# Substitutions in a minibinder against a bacterial effector binding domain

The surface this binder covers is a spread of beta strands and their adjoining loops, where tryptophans and phenylalanines lie among charged and polar side chains. It belongs to the effector binding domain of a bacterial transcription activator from Planctomycetaceae. The 72-residue minibinder met it with two helices and the long loop between them.

Target sequence: MQEFKVIPHQSIGPIHLGMLRDNVRQIFGYPNSVEQAHVKWGIHWPDRDFFFRNAFQVTYNSEFEVTHIEVASEPDYVVTFAGINVHTANPREVIAALEKLAPVDNEFREYPVNLWSPDLDLNLFRSQTNDGNFETIGISIPTS

Starting binder: KRRRLRALLQKARRVVQRALASGFSPGERVPIPDDDDDDDDDVDDAEFAGSTVSQGDYSLLLRHVIAAYRRR

Predicted complex (target, then binder):
């Protein structure tokens, strides 16, 4: 059981924002699945690698540098933010820990299914909003 | 364009949210229903016919929406 710490602007576990795809694959091995960059629905969809039964999602730019990391619950690791298990802790406790570092944008239209922290470039997602546990946590490079 | 992007995000959210609530994993691709009740004219149902979406796709659409908000 590994611990993957979420450090905003920097990393989740051993995978860092800005890291080259080849280095990600050296750390985690070959991905469970790969999404090739393409255009669909009038939108550019970037290259992505998925690891740990597709729970650990890594997105790259055209230079194959990590731009976004998003991580779901998976038996082989635990994901922590500020020392709190993101996926199993009381979601109010996770939100409180986040709010101590930076405000959550509660005017964001996806709130509360997706909680967005603009200063941390961090999001939390859950499918059930009434005290449901968070299913994924993500960090990204600054949105331009 | 921003209106269409928001409509895509909302459609993806509903599909993903229902799928995960019913037992799909965030990494799984979920079929988009052919006859969704959403009447948003910015989203052409024929364009989505036979398509799938994942929680990861929703997160990427989210980032596109955030970028569009920041340009305002």
């Amino acid at each position: 059981m590994q611990e993957f710490k979420v450090i905003p602007h920097q990393s989740i576990g051993p995978i860092h924002l800005g890291m080259l795809r080849d280095n990600v694959r050296q750390i985690f091995g070959y991905p469970n699945s790969v999404e090739q960059a393409h255009v669909k629905w009038g939108i550019h969809w970037p290259d992505r690698d998925f690891f740990f039964r597709n729970a650990f999602q890594v997105t790259y730019n055209s230079e194959f540098e990590v731009t976004h990391i998003e991580v779901a619950s998976e038996p082989d690791y635990v994901v922590t933010f500020a020392g709190i298990n993101v996926h199993t802790a009381n979601p109010r406790e996770v939100i409180a820990a986040l709010e101590k570092l930076a405000p959550v944008d509660n005017e964001f239209r996806e709130y509360p299914v997706n909680l967005w922290s603009p200063d941390l470039d961090l999001n939390l997602f859950r499918s059930q909003t009434n005290d449901g546990n968070f299913e994924t946590i993500g960090i990204s490079i600054p949105t331009s | 364009k921003r209106r269409r992007l928001r409509a895509l995000l909302q459609k993806a959210r509903r599909v993903v949210q229902r799928a995960l609530a019913s037992g799909f994993s965030p990494g799984e691709r979920v079929p988009i229903p052919d006859d969704d009740d959403d009447d948003d004219d910015d989203v052409d149902d024929a364009e989505f016919a036979g398509s799938t979406v994942s929680q990861g796709d929703y997160s990427l659409l989210l980032r596109h929406v955030i970028a569009a908000y920041r340009r305002r």

All structures and binding outcomes here came from computer prediction, not from laboratory measurement. A script chose the substitutions, and each variant was built on and compared with the template, meaning the best design up to that point.

## 1. I32K

Ile32, in the binder's loop, rested against target Trp41. Bearing I32K, the binder was predicted to bind much less strongly, and the template stayed. Lys32 found no lasting partner, probably because a flexible, charged side chain is a poor replacement for a compact hydrocarbon beside an indole ring.

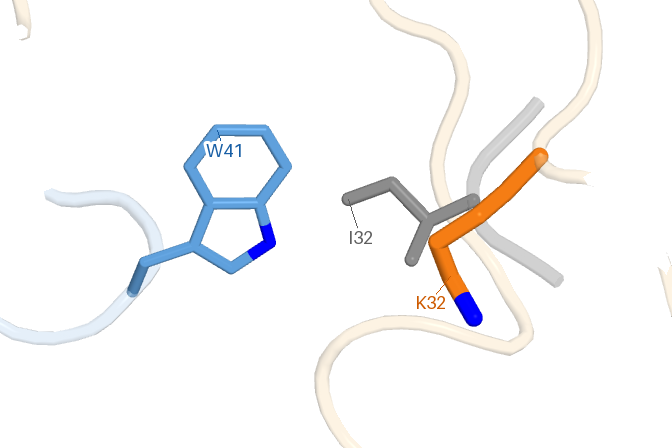
I32K beside target Trp41, with the old side chain gray, the new one orange and target residues blue. In every panel, a dashed line is a polar contact in that particular model; the discussion ignores those that don't recur across predictions.

## 2. Q55H

Gln55, in the binder's second helix, hydrogen-bonded to target Gln57, Glu70 and Thr136 and touched Phe125. With Q55H, the modelled binder held the target more firmly, and this became the template. His55 kept the Thr136 bond and lay against Glu70, Phe125 and Thr136, while binder Tyr58 gained a bond to target Asn114. A flat, polar ring may suit this partly aromatic patch well enough to outweigh the lost hydrogen bonds.

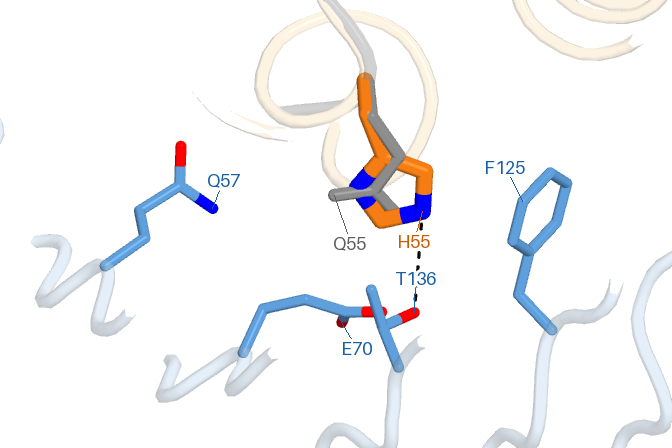
Q55H with target Gln57, Glu70, Phe125 and Thr136.

## 3. P26N

The binder's loop residue Pro26 touched target Ala72. P26N gave what was likely a far poorer binder than the template and was dropped. Asn26 still reached Ala72, but the first helix lost contacts with target Glu110, Val113 and Gln128. A polar amide may sit badly against alanine's methyl group.

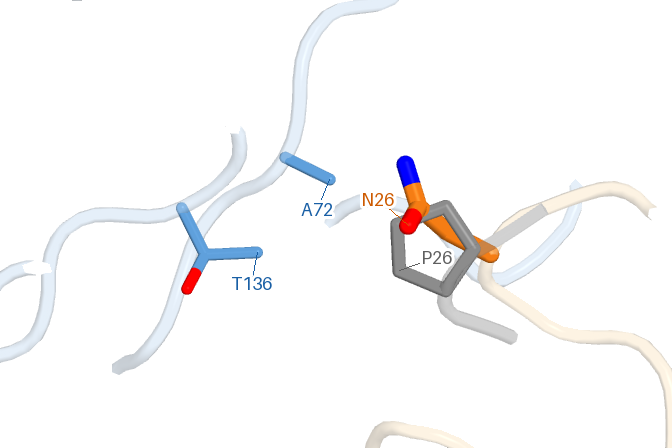
P26N near target Ala72 and Thr136.

## 4. Q17E

Gln17, in the binder's first helix, touched target Val113 and hydrogen-bonded to the backbone of Ser127. For Q17E, the computed call was much worse, leaving the template in place. Glu17 still met Ser127 but lost the bond and the Val113 contact. Glutamine can donate a hydrogen bond and charged glutamate cannot, which may explain the loss.

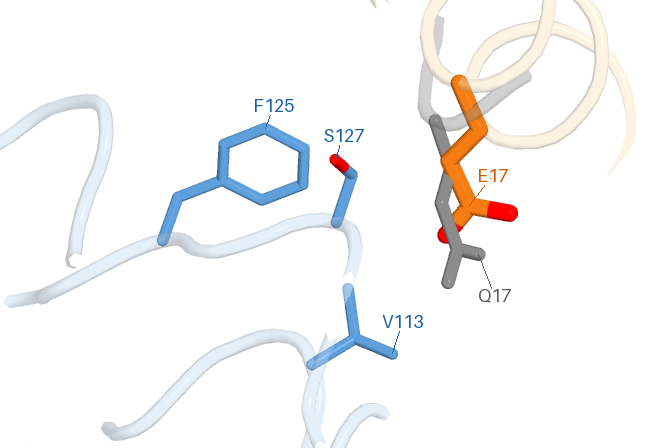
Q17E with target Val113, Phe125 and Ser127.

## 5. Q17M

The same Gln17, with its bond to the target's Ser127 backbone, was next changed to methionine. With Q17M in place, the modelled binder fell far short of the template and was set aside. Met17 also touched only Ser127. Since a charged and a nonpolar replacement both lost the same contacts, the amide itself probably mattered.

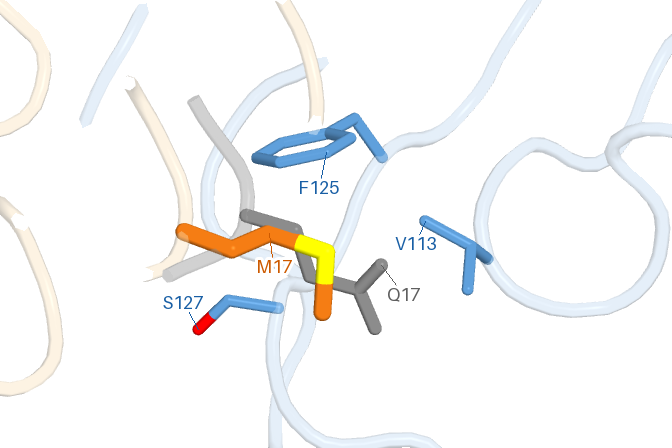
Q17M with target Val113, Phe125 and Ser127.

## 6. R4W and F48Y

Arg4, in the binder's first helix, hydrogen-bonded to the backbone of target Trp41, and loop residue Phe48 leaned on that same tryptophan. With R4W and F48Y engineered in, the binder was predicted to be a much looser partner, and neither was kept. Both new rings touched Trp41, but the backbone bond disappeared, as did first-helix contacts with target Glu110, Val113 and Gln128. The blame could not be divided between the substitutions.

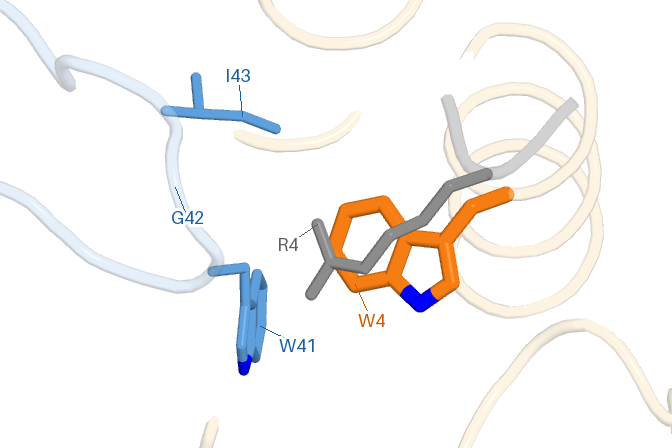
R4W beside target Trp41, Gly42 and Ile43.

## 7. R29E

Arg29, in the binder's loop, formed a salt bridge with target Glu35 while sitting near the like-charged Arg48. Bearing R29E, the binder was expected to bind far less strongly, so the template stood. The model could not place this variant reliably. Turning the attraction to Glu35 into repulsion plausibly cost more than any relief near Arg48.

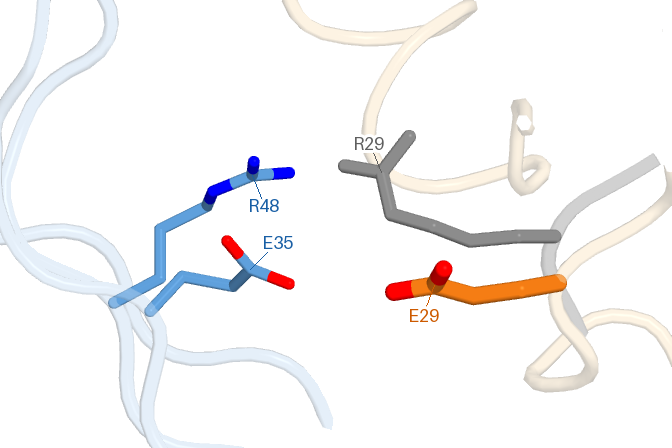
R29E with target Glu35 and Arg48.

## 8. P26A and H55Q

Binder Pro26 touched target Ala72, while His55 lay against Glu70 and Phe125 and bonded to Thr136. With P26A and H55Q, the binder held the target much less firmly in the prediction, and the pair was discarded. Ala26 only grazed Ala72 and Thr136, and Gln55 bonded to Glu70 and Thr136. Variant 2 suggests that giving up histidine contributed, but alanine's share is unknown.

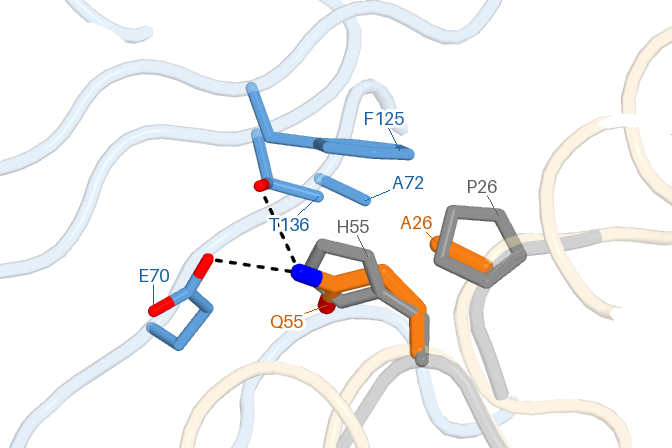
H55Q and P26A with target Glu70, Ala72, Phe125 and Thr136.

## 9. R4F

This time binder Arg4, which bonded to the target's Trp41 backbone, was changed alone. R4F was likely a poorer binder than the template and was not retained. Phe4 lay against Trp41 without a hydrogen bond. As with tryptophan earlier, ring contact apparently did not replace arginine's polar link to the backbone.

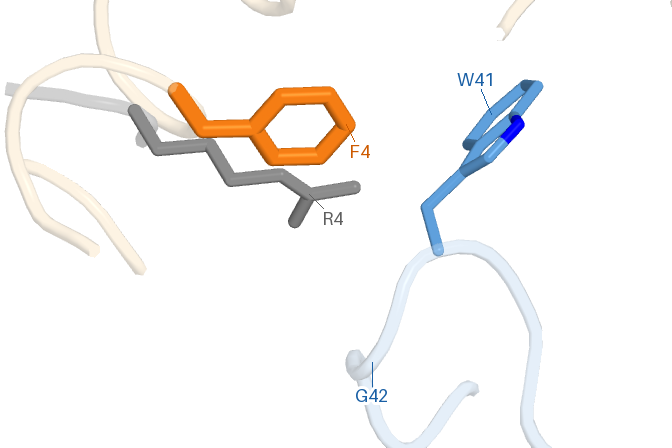
R4F beside target Trp41 and Gly42.

## 10. R63L

Arg63, in the binder's second helix, touched target His68, Trp116 and Thr143 and hydrogen-bonded to Asn123, Ser140 and the Asp121 backbone. The computed verdict on R63L was much worse, and arginine stayed. Leu63 touched only His68 and Ser140. It presumably lacked both the reach and the hydrogen-bond donors for this polar patch.

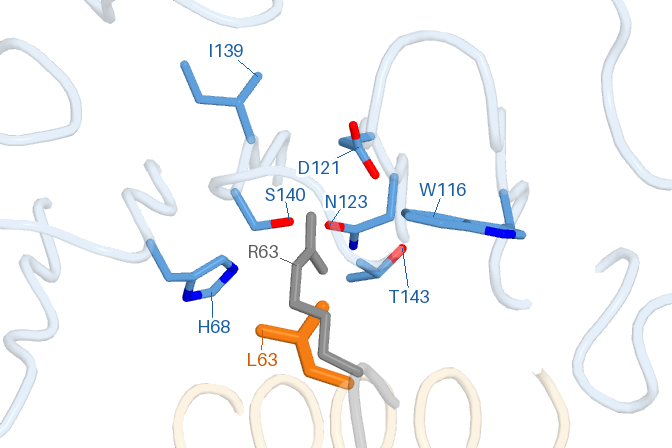
R63L among target His68, Trp116, Asp121, Asn123, Ile139, Ser140 and Thr143.

## 11. V53I

Val53, in the binder's loop, sat against target Trp41. With V53I in place, the modelled binder roughly matched the template, which remained unchanged. Ile53 made the same contact, so the extra carbon seems to have found nothing useful to do.

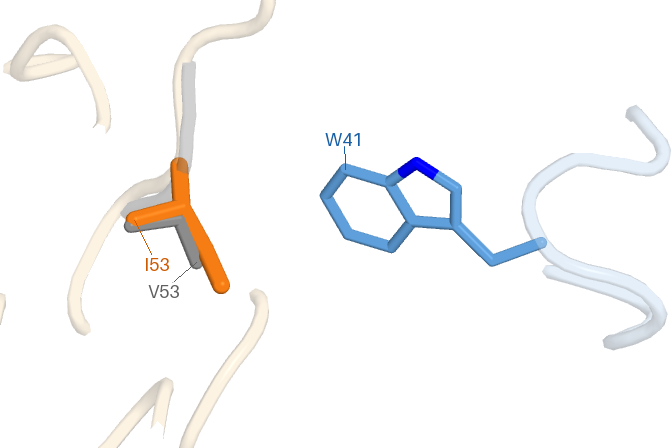
V53I beside target Trp41.

## 12. L5R

Leu5, in the binder's first helix, made a nonpolar contact with target Ile43. With L5R introduced, the target was predicted to find the binder a looser partner, and leucine stayed. Arg5 bonded to the target's Gly42 backbone, and the helix shifted, gaining contacts with Trp41 while losing some with Glu110 and Val113. The new bond may have come at the price of a poorer helix position.

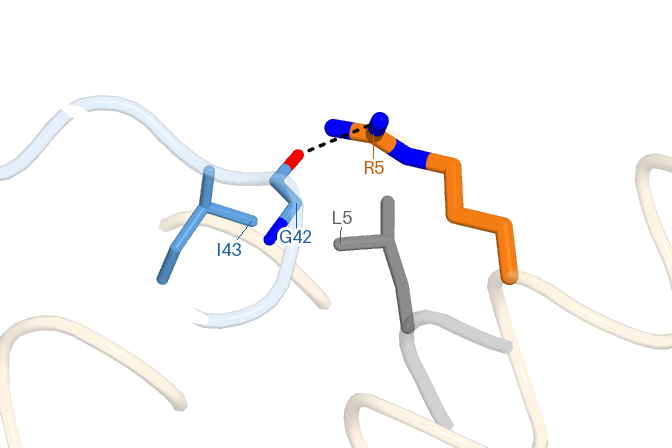
L5R near target Gly42 and Ile43, with the old binder laid onto the new pose.

## 13. L61Q

Leu61, in the binder's second helix, rested on target Trp45. Bearing L61Q, the binder was computed to bind much less strongly and went no further. No trustworthy arrangement of the complex emerged, so there were no new contacts to read. An amide probably suits this tryptophan surface less than a hydrocarbon does.

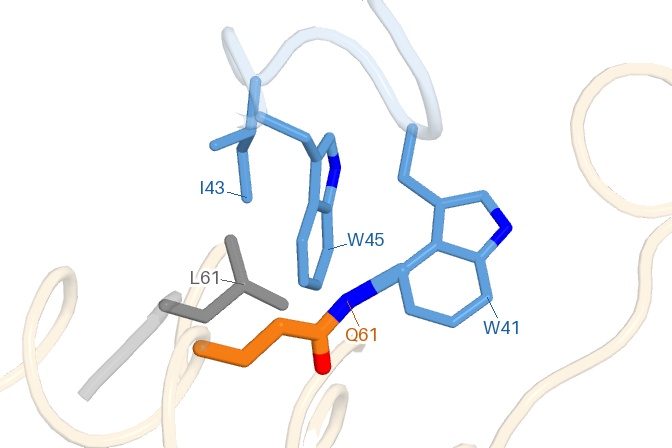
L61Q with target Trp41, Ile43 and Trp45.

## 14. L20N

Leu20, in the binder's first helix, touched target Phe125. With L20N, the predicted hold on the target was far less firm, and the template was kept. Asn20 hydrogen-bonded to target Glu135 but left Phe125. The polar link evidently did not repay the loss of leucine's nonpolar contact.

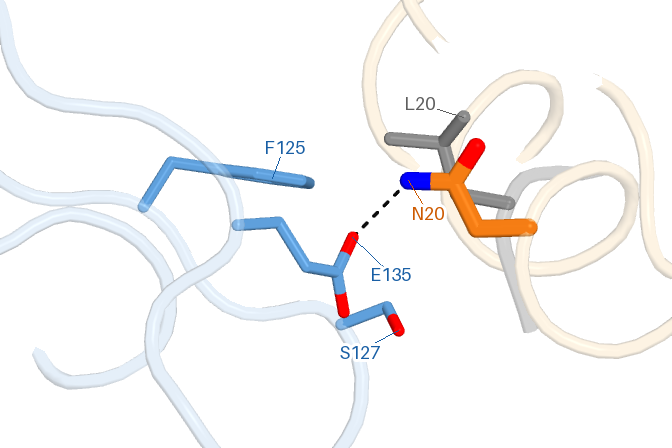
L20N with target Phe125, Ser127 and Glu135.

## 15. G56N

Gly56, in the binder's second helix, only brushed target Arg48 and Gln57. G56N produced a likely poorer binder than the template and was left behind. Asn56 bonded to both residues and touched target Phe50, but binder His55 lost its bond to Thr136 and Ser59 switched partners. The added side chain may have nudged its neighbors out of place.

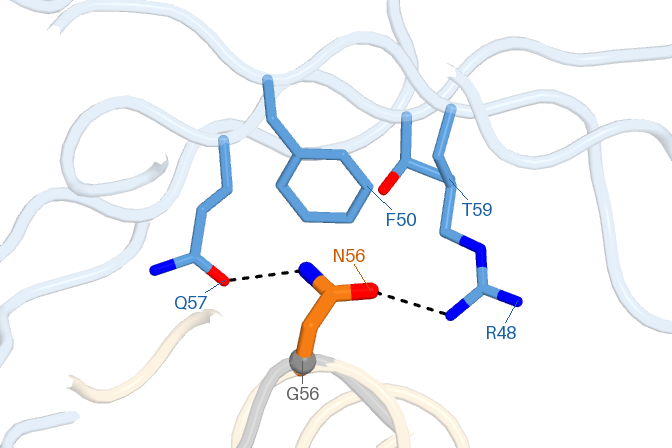
G56N among target Arg48, Phe50, Gln57 and Thr59.

## 16. S51E

Ser51, in the binder's loop, made only glancing contact with target Lys40 and Trp41. The computed call on S51E was better, and it joined His55 in the template. Glu51 lay against both residues and formed a salt bridge with Lys40. Its greater length and negative charge probably let it use a partner that serine could hardly reach.

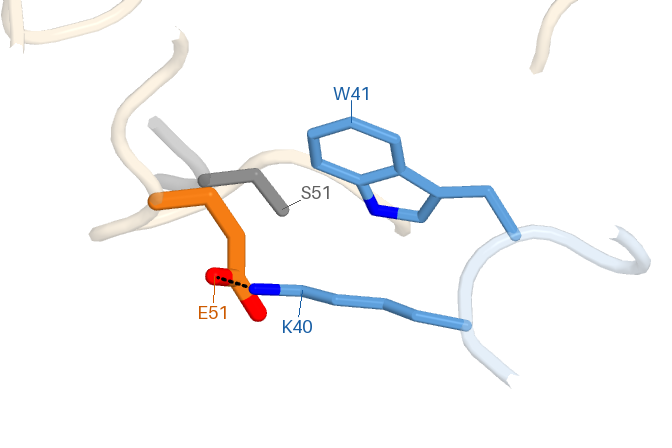
S51E with target Lys40 and Trp41.

## 17. H64I

His64, in the binder's second helix, touched target Ile43 and hydrogen-bonded to the His44 backbone. With H64I in place, the modelled binder underperformed the template, so histidine remained. Ile64 scarcely reached Ile43 and lost the bond. Histidine's ring probably offered both a better fit and a useful polar atom.

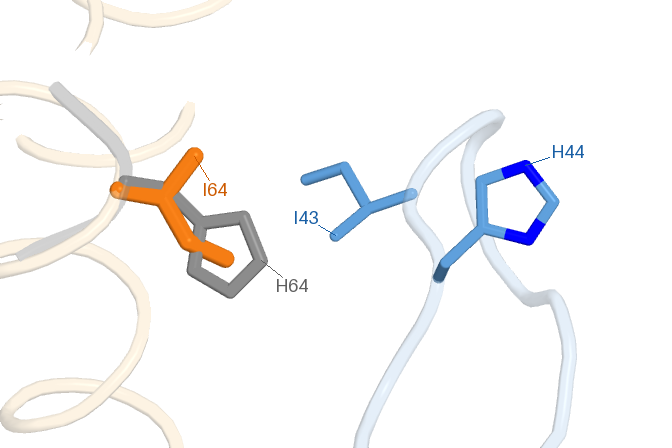
H64I beside target Ile43 and His44.

## 18. P26V and L60V

Binder Pro26 touched target Ala72 and Thr136, while Leu60 in the second helix met target Trp45, Pro46, Arg48, Thr59 and His68. With P26V and L60V engineered in, the binder was predicted to be a tighter partner, and both entered the template.

Val26 added contact with target Glu135, whereas Val60 gave up Thr59 and His68. Binder Gly56, Leu61 and His64 gained contacts with target Arg48, Ile43 and His44, respectively, although Leu5 and Ile32 lost theirs. Perhaps the smaller Val60 let the helix settle while Val26 supplied nonpolar bulk, but neither was tested alone.

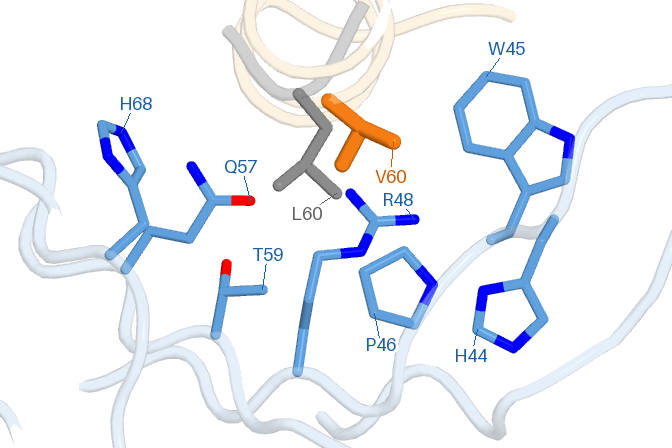
L60V among target His44, Trp45, Pro46, Arg48, Gln57, Thr59 and His68.

## 19. R6Y

Arg6, in the binder's first helix, lay against the like-charged target Arg109. Bearing R6Y, the binder was predicted to bind with about the same strength, and the template stood. Tyr6 kept the contact without the charge, suggesting that the repulsion had cost little.

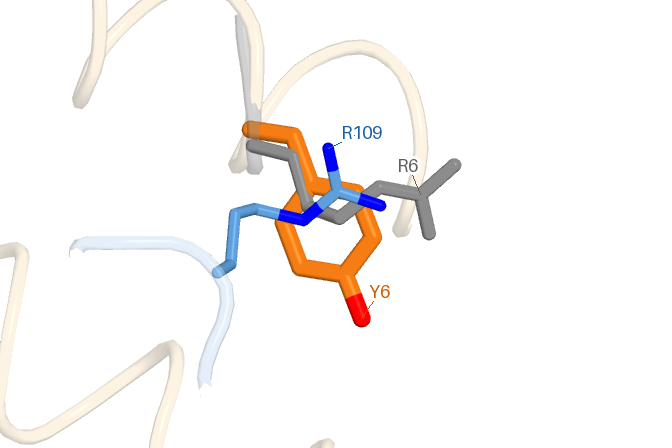
R6Y beside target Arg109.

## What this target wants from a binder

The best design came from variant 18 and carried P26V, S51E, Q55H and L60V. It was predicted to bind far better than the starting binder, with a confidently modelled interface.

Final binder: KRRRLRALLQKARRVVQRALASGFSVGERVPIPDDDDDDDDDVDDAEFAGETVSHGDYSVLLRHVIAAYRRR

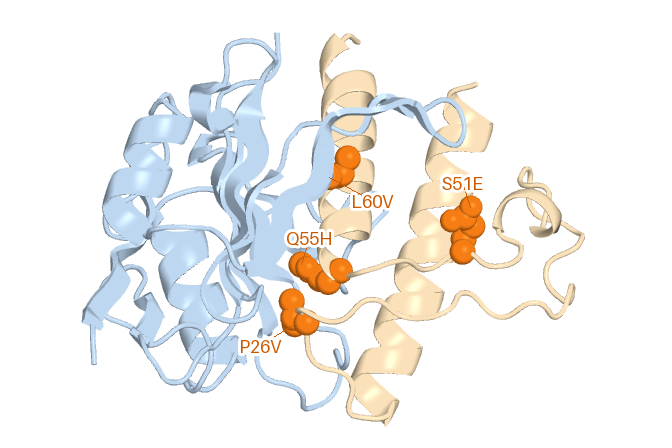
The final complex, with the target pale blue, the binder pale orange and side chains that differ from the start as orange spheres.

The predictions favored a second helix that mixes nonpolar and polar contacts. Binder Val60 and Leu61 covered target Trp45, His55 fitted among Glu70, Phe125 and Thr136, and His64 bonded to the His44 backbone. Glycine was preferred at 56 and arginine at 63, although Arg63 touched only His68 in the final model. Binder Asp57, Tyr58, Leu62 and Ile66 also lined the interface but were never varied.

In the first helix, the predictions favored hydrogen-bond donors, Arg4 and Gln17, facing the target's backbone, and leucine at 20 against Phe125. In the loop, they favored complementary charges, with Arg29 facing target Glu35 and Glu51 facing Lys40. Valine at 26 did well, though only in company with Val60. Positions 6 and 53 tolerated the substitutions tried.

The changes to avoid, by these predictions, were polar or charged replacements for binder Leu5, Leu20, Pro26, Ile32 and Leu61, charge reversal at 29, and nonpolar replacements for Arg4, Gln17, Arg63 and His64. New hydrogen bonds at 5, 20 and 56 all accompanied weaker predicted binding, so an added bond is best judged together with the contacts it displaces.